Shaping a minibinder against acylphosphatase

An arginine sits at the very end of our target, a eukaryotic acylphosphatase, and the starting minibinder surrounds it with side chains from its second and third helices. Every structure and binding outcome here is a computational prediction, and none comes from an assay.

The target: MLDWSFWLLSVMSMLRACEFEVFGRVQGVFFRKYASNYAKELGVVGWVKNTDRGTVCGAVEGKEEAVDLFKKWLSTTGSPKSRIDRCLFKSEKPIANTSFTDFSIRR

The starting binder: LKELVKEIAEAGYEAAFEKIGKPYRAMRRMNRIVNRLFDALDKALGLSEKQREMLDDIQEMMQGTFNELADEYNEALGGKETESDEDDQ

This is the structural model for those sequences.
């Protein structure tokens, strides 16, 4: 009985990966620091950096529910002083194992 | 009458753009140089994770200051966006 319950819970808690790019007033507003802190709260891993185009990009991996929350934060909330004009998600896929061990700010 | 008003507006706009446009471009160039300096320091110094976090915070504060100055300069240019990107639409 418990084996089927664990199996169902495991299937429902699939790991996901995606890449993102956030457009707007997102540099110089601590966007990466707030993103890193929220990622750690959610238990997702990956990285975030500023681009030469004035955007913020990165990758996120984790449980589907946590990745969905992170994506919502990127597209609707951001850091307190940010203005999010658009958010692009790509390479969205299920994964068996994460490719990262933490969530890091890159340069 | 209508033509005269147009000519005066165009002359005034062009003069204002020349007077403050060069400082704006110099400020943006300086911001890029500063950001490259922070990237070079990170690579050269072998910082601990805590030290890198402090460097990132300082760089972010400087970028925020440049953003505020850029907004003031764009306002002085009559609210027009002067960047070369595709933001004009």

That arginine, Arg107, forms salt bridges with the binder's Asp39, Asp42 and Asp56. Further along helix 3, binder Glu60 meets the target's Gly28–Val29–Phe30 loop, and binder Asp71 pairs with target Arg25. Each mutant is built on the running best, initially this design, and compared with it.

The first mutant combines R52K and N67E in helix 3. Arg52 has no steady target contact, while Asn67 rests against target Arg25 and hydrogen-bonds to the backbone of target Gln27. Is the pair harmful or helpful?

Prediction: helpful, apparently. Glu67 trades the backbone bond for a salt bridge with Arg25, and Lys52 grazes target Arg107. Among other shifts, binder Arg36 and Gln63 engage target Asp52 and Asn50, respectively. Neither mutation can be credited alone, and both carry forward.

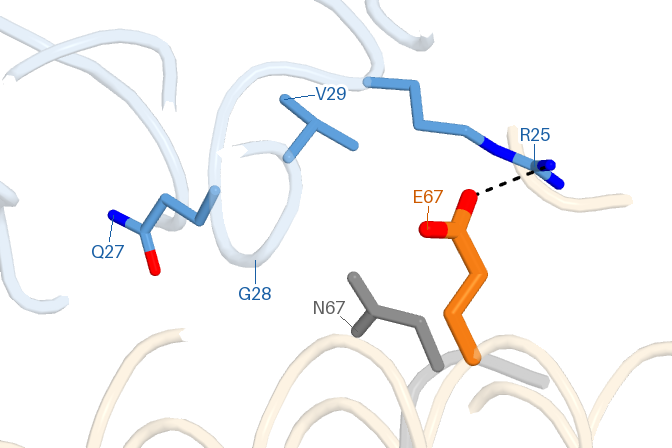
N67E beside target Arg25 and Gln27, with the old side chain gray, the new one orange and target residues blue. In every panel, a dashed line is a polar contact in that particular model; the description keeps to bonds found in a majority of the models.

Binder Asp56 holds target Arg107 through a salt bridge, and Gln59, a turn along helix 3, adds a hydrogen bond. True or false: a mutant with D56A and Q59H would outperform the running best.

Prediction: false, it would underperform. Ala56 loses contact and His59 only brushes the arginine. Giving up polar partners for this charged side chain is the likely cost.

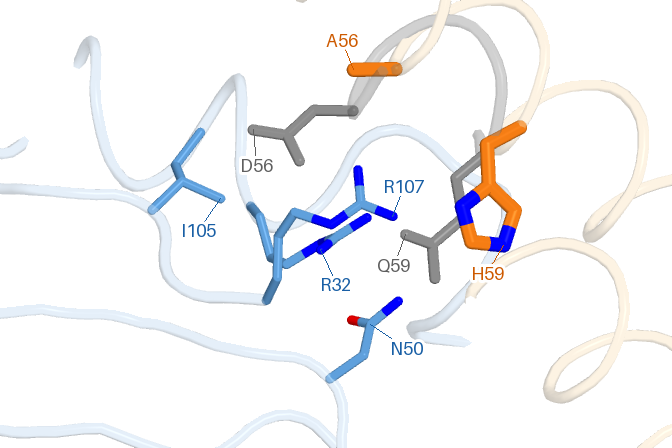
D56A and Q59H near target Arg32 and Arg107.

F38L shrinks a helix 2 side chain that leans on target Arg107, and E68K reverses a helix 3 charge with no steady target partner. Do they make this a better binder?

Prediction: no, a much worse one, with no reliable placement on the target. The lost ring may matter, or the added positive charge may suit this arginine-rich site poorly.

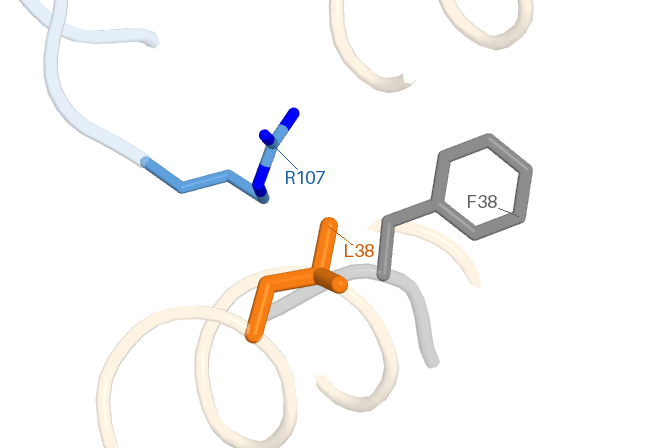
F38L near target Arg107, with the mutant overlaid on the earlier pose.

E60D shortens the helix 3 acid that hydrogen-bonds to the backbone of target Val29 and Phe30 and pairs with target Arg32. Would you keep this mutant or drop it?

Prediction: keep it; modelled binding improves. Asp60 retains the salt bridge and bonds to the backbone of target Gly28 and Phe30. Backbone NH groups are good partners for a carboxylate, and a shorter side chain may settle among them with less loss of freedom. E60D joins the running best.

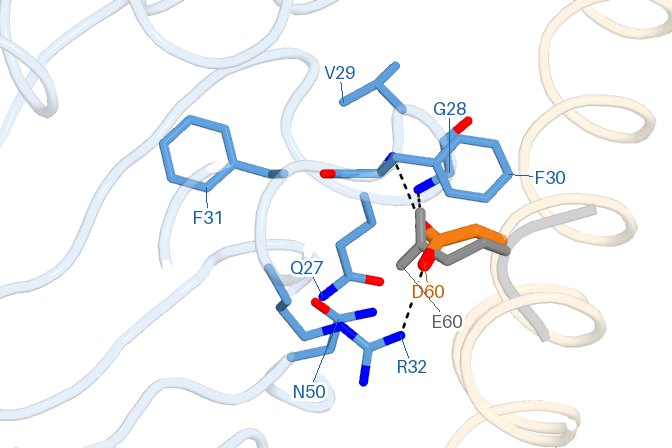
E60D against target Gly28, Val29, Phe30 and Arg32.

Also in helix 3, Asp57 lies against target Phe30 and pairs with target Lys33, while Gly64 skims target Gly28. Do D57S and G64N render the binder less effective?

Prediction: yes, far less effective. Ser57 loses both contacts, and although Asn64 reaches Phe30, binder Asp60 loses its backbone hydrogen bonds. The missing charge, new bulk beside the loop, or both could be responsible.

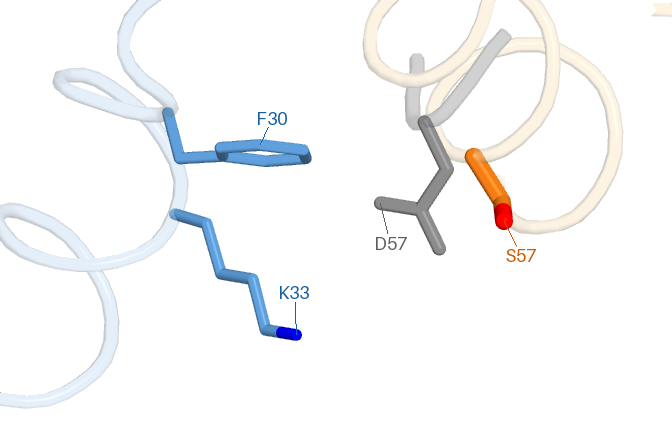
D57S beside target Phe30 and Lys33.

E14D shortens a helix 1 glutamate that makes no steady contact with the target. Would this mutant bind more weakly than the running best, or more strongly?

Prediction: much more weakly, most likely. Asp14 makes no contact either, yet binder Arg36 and Asp42 lose their salt bridges to the target. Local contacts do not explain the result.

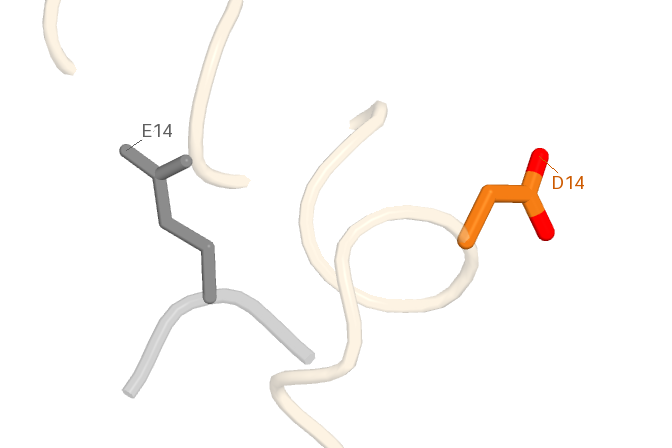
E14D, with the old binder overlaid on the new pose and no target residue close enough to draw.

Binder Asp60 grips the target's loop and Arg32, and binder Glu67 pairs with target Arg25. Is combining D60N with E67D harmful or helpful?

Prediction: very harmful, apparently. Asn60 keeps a backbone bond to target Phe30 but has no salt bridge, and Asp67 scarcely reaches Arg25. Asparagine has roughly aspartate's shape, so charge may matter at position 60, though the second mutation clouds that reading.

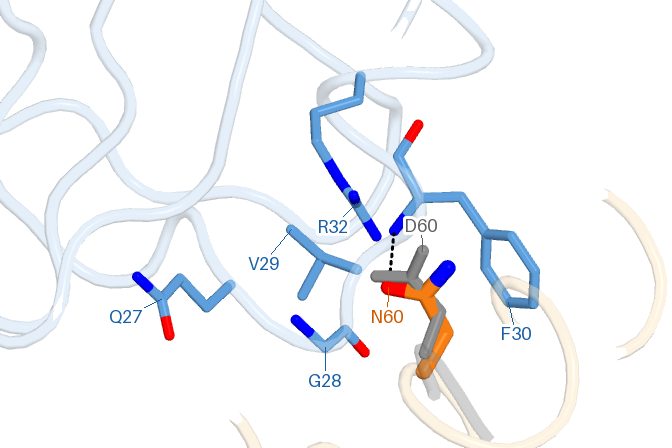
D60N beside target Gly28, Phe30 and Arg32.

Q59Y replaces the binder glutamine bonded to target Arg107, and D60V replaces the neighboring acid at the target's loop. True or false: this mutant would outperform the running best.

Prediction: false, it would fall far short, and no convincing complex emerges. Valine's side chain offers neither hydrogen bonds nor charge, and tyrosine may be too bulky next door.

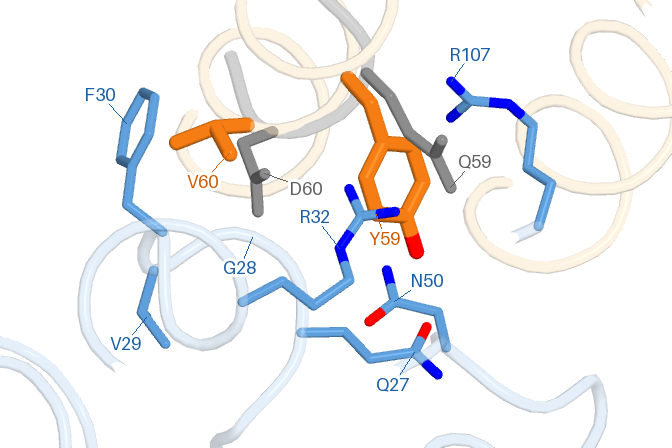
Q59Y and D60V overlaid on the earlier pose, near target Phe30, Arg32 and Arg107.

G64Y puts a large ring on helix 3 where glycine just touches target Gly28. Does it make this a better binder?

Prediction: no, a far worse one, without a dependable binding pose. Having no side chain probably lets glycine bring the helix close to the loop, which also fits the earlier mutant containing G64N.

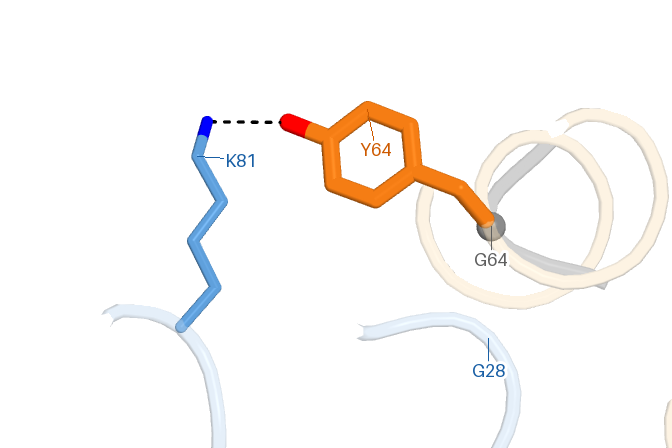
G64Y near target Gly28 and Lys81.

D60A removes the binder carboxylate held by the target's loop and Arg32, while E67D shortens the one paired with target Arg25. Would you keep this mutant or drop it?

Prediction: drop it; computed binding suffers badly, and the binder's position becomes uncertain. Alanine cannot replace the acid's bonds, a plausible cause, although E67D may share the blame.

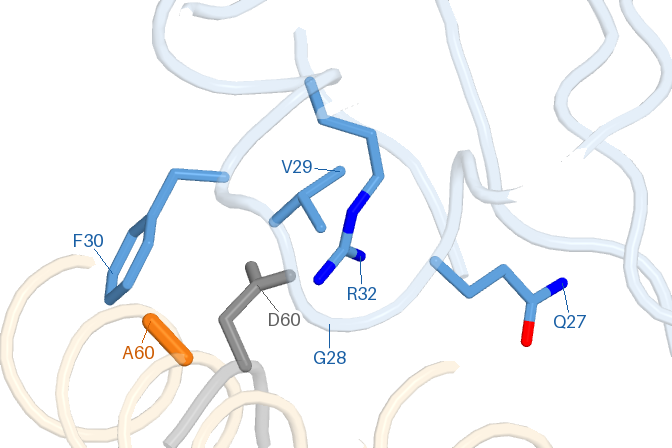
D60A overlaid on the earlier pose, beside target Gly28, Phe30 and Arg32.

Arg36 in helix 2 forms a salt bridge with target Asp52, and binder Gln59 bonds to target Arg107. Do R36K and Q59W render the binder less effective?

Prediction: yes, much less effective, leaving no trustworthy pose to inspect. Lysine keeps the charge but has less reach, and tryptophan may crowd a spot that fits a slim amide.

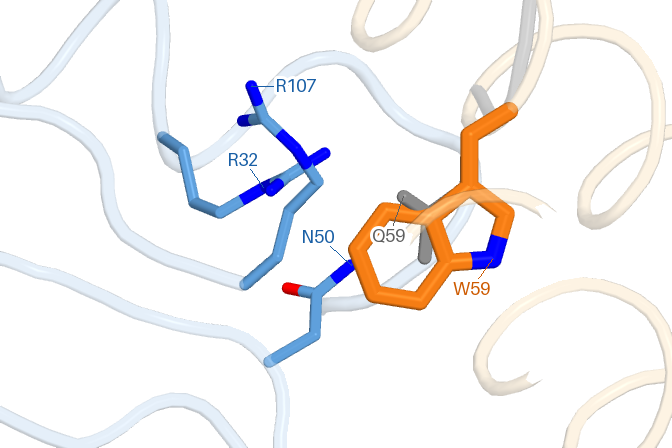
Q59W among target Arg32, Asn50 and Arg107.

In the running best, Lys52 lightly touches target Arg107, and binder Asp56 bridges target Arg32 and Arg107. Would a mutant with K52Y and D56Q bind more weakly or more strongly?

Prediction: far more weakly, most likely, with no clear way to dock. Neutralizing an acid between arginines looks costly, though the tyrosine's effect cannot be separated out.

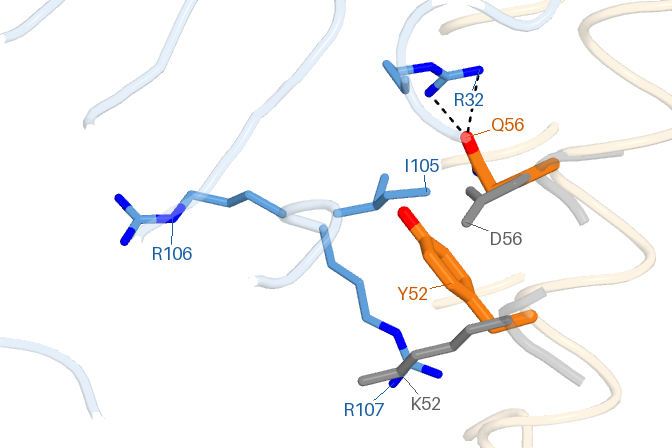
K52Y and D56Q near target Arg32, Ile105 and Arg107.

Asn35 in helix 2 hydrogen-bonds to target Gln27 and the backbone of target Thr51, while Met61 in helix 3 grazes target Phe30. Is N35L with M61V harmful or helpful?

Prediction: decidedly harmful, apparently. Val61 still grazes Phe30, but Leu35 merely brushes target Asp52, which loses its salt bridge with binder Arg36. Binder Glu49 takes over from Asp42 in pairing with target Arg107. Leucine's inability to make the amide's hydrogen bonds may contribute to the drop.

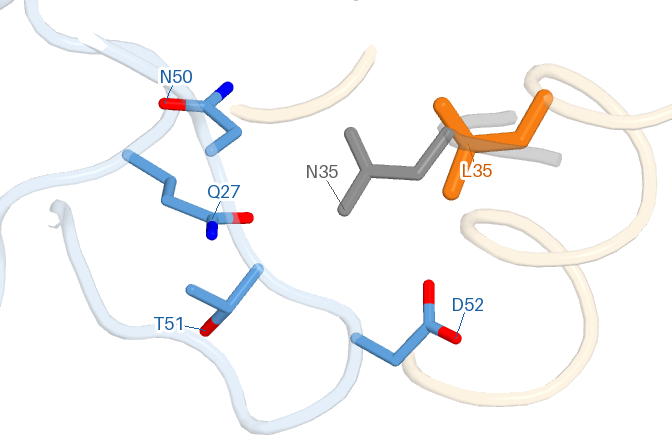
N35L beside target Gln27, Asn50, Thr51 and Asp52.

Asp39 in helix 2 sits against target Arg107, and binder Asp56 pairs with both that arginine and target Arg32. True or false: D39K with D56Q would outperform the running best.

Prediction: false, it would do far worse, and no settled pose appears. Removing these acids and adding a lysine probably turns attraction into repulsion around Arg107.

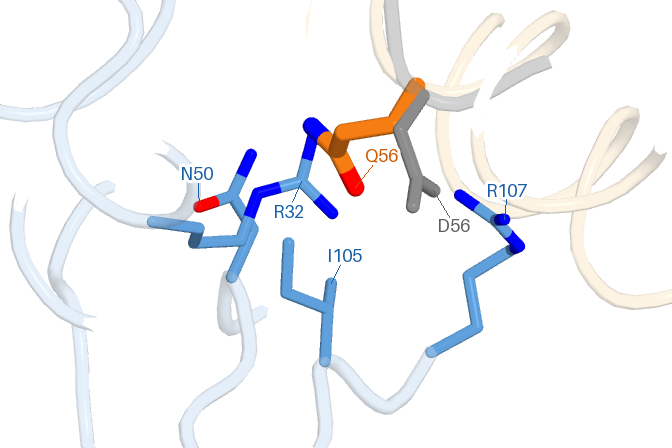
D56Q overlaid on the earlier pose, near target Arg32 and Arg107.

N31Y enlarges a helix 2 residue in faint contact with target Gln27, and E67A removes the binder glutamate paired with target Arg25. Do they make this a better binder?

Prediction: no, a much worse one, whose contacts cannot be read with confidence. Tyrosine might crowd Gln27, or alanine might be too small to support Arg25.

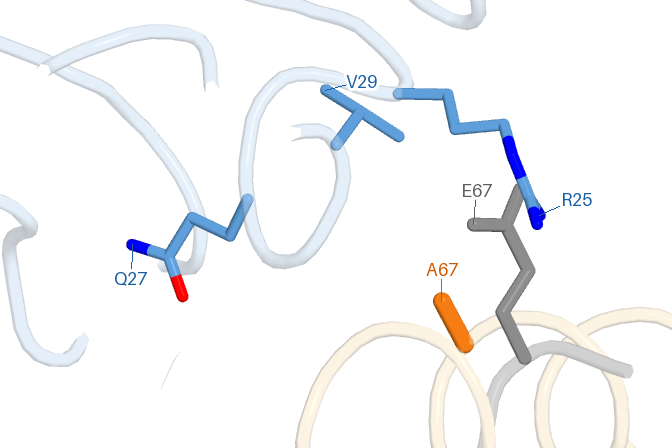
E67A near target Arg25, Gln27 and Val29.

K52Y and Q59W put rings on helix 3 where lysine skims target Arg107 and glutamine hydrogen-bonds to it. Would you keep this mutant or drop it?

Prediction: drop it; expected binding falls sharply. The binder adopts a different pose, with Tyr52 against target Phe30 and Lys81, and Trp59 against target Phe30, Arg32, Lys33 and Ile105. The new packing seems a poor substitute for the original polar arrangement.

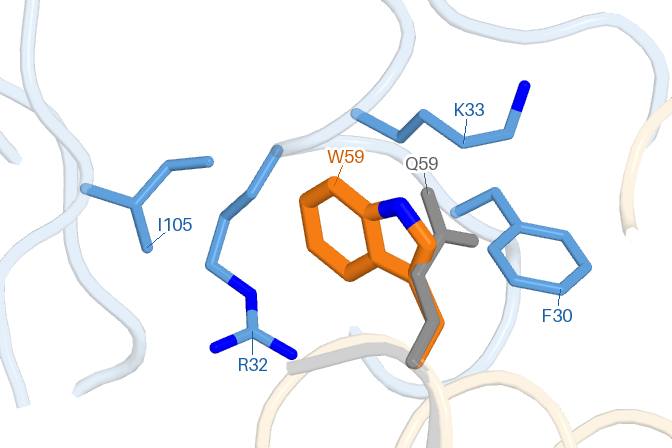
Q59W near target Phe30, Arg32, Lys33 and Ile105, with the old binder overlaid on the new pose.

Neither Met27 in helix 2 nor Asp87 in the binder's tail has a steady target contact. Do M27A and D87E render the binder less effective?

Prediction: no, far more effective, and both carry forward. The new residues also stay clear of the target, though binder Asn35 gains a hydrogen bond to target Asn50. A subtle adjustment of helix 2 is possible, but the contacts do not explain so large a gain.

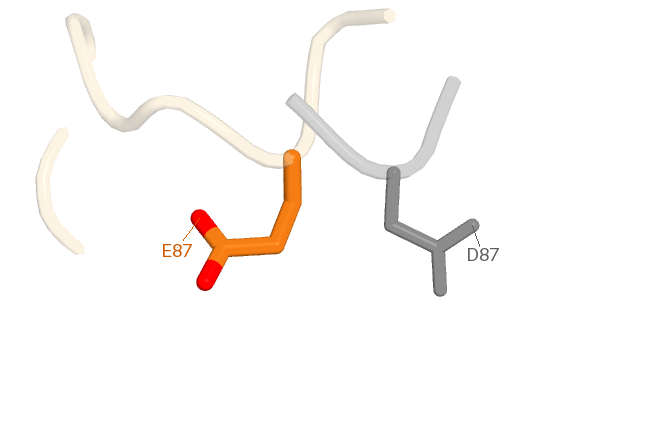
D87E, with no target residue close enough to draw.

V5I enlarges a helix 1 residue with no steady target contact, and E67N restores asparagine where binder Glu67 pairs with target Arg25. Would this mutant bind more weakly than the running best, or more strongly?

Prediction: more strongly, most likely, so both mutations stay. Ile5 makes no contact, while Asn67 still rests on Arg25 and regains its bond to the backbone of target Gln27. The salt bridge therefore seems dispensable, and the first mutant's gain need not have come from N67E. Here, too, either mutation could be responsible.

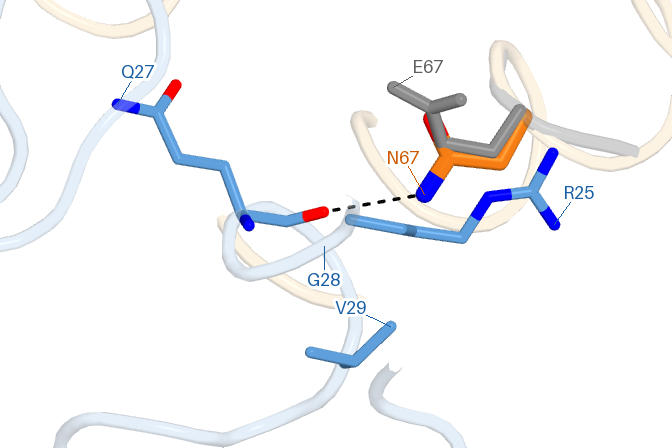
E67N beside target Arg25 and Gln27.

This mutant is the best design overall. It carries V5I, M27A, R52K, E60D and D87E, has a confidently modelled interface, and is predicted to bind far better than the start.

Its sequence: LKELIKEIAEAGYEAAFEKIGKPYRAARRMNRIVNRLFDALDKALGLSEKQKEMLDDIQDMMQGTFNELADEYNEALGGKETESDEEDQ

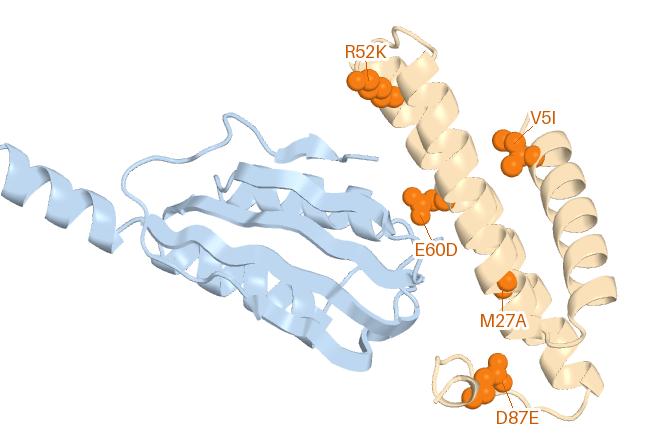
The final complex, with the target pale blue, the binder pale orange and side chains that differ from the start as orange spheres.

The predictions favor an acidic, polar face for this positively charged site. At its center, binder position 60 does best as aspartate, bonding to the backbone of the target's Gly28–Phe30 loop and pairing with target Arg32. Binder Asp56 bridges target Arg32 and Arg107, with the binder's Phe38, Asp39, Asp42 and Gln59 gathered around the latter. Further out, binder Asp57 pairs with target Lys33, and binder Asp71 and Glu83 with target Arg25. Binder Arg36 supplies the opposite charge for target Asp52.

Between the charges, the predictions favor amides at binder positions 35, 63 and 67, hydrogen-bonding to the patch formed by target Gln27, Asn50 and Thr51, and glycine at binder position 64. They disfavor bulk at 64, aromatic rings at 59 and loss of the acids at 56 and 60, although most of that evidence comes from paired mutations. They also caution against treating positions outside the interface as free to change, since mutations there move computed binding a long way in both directions.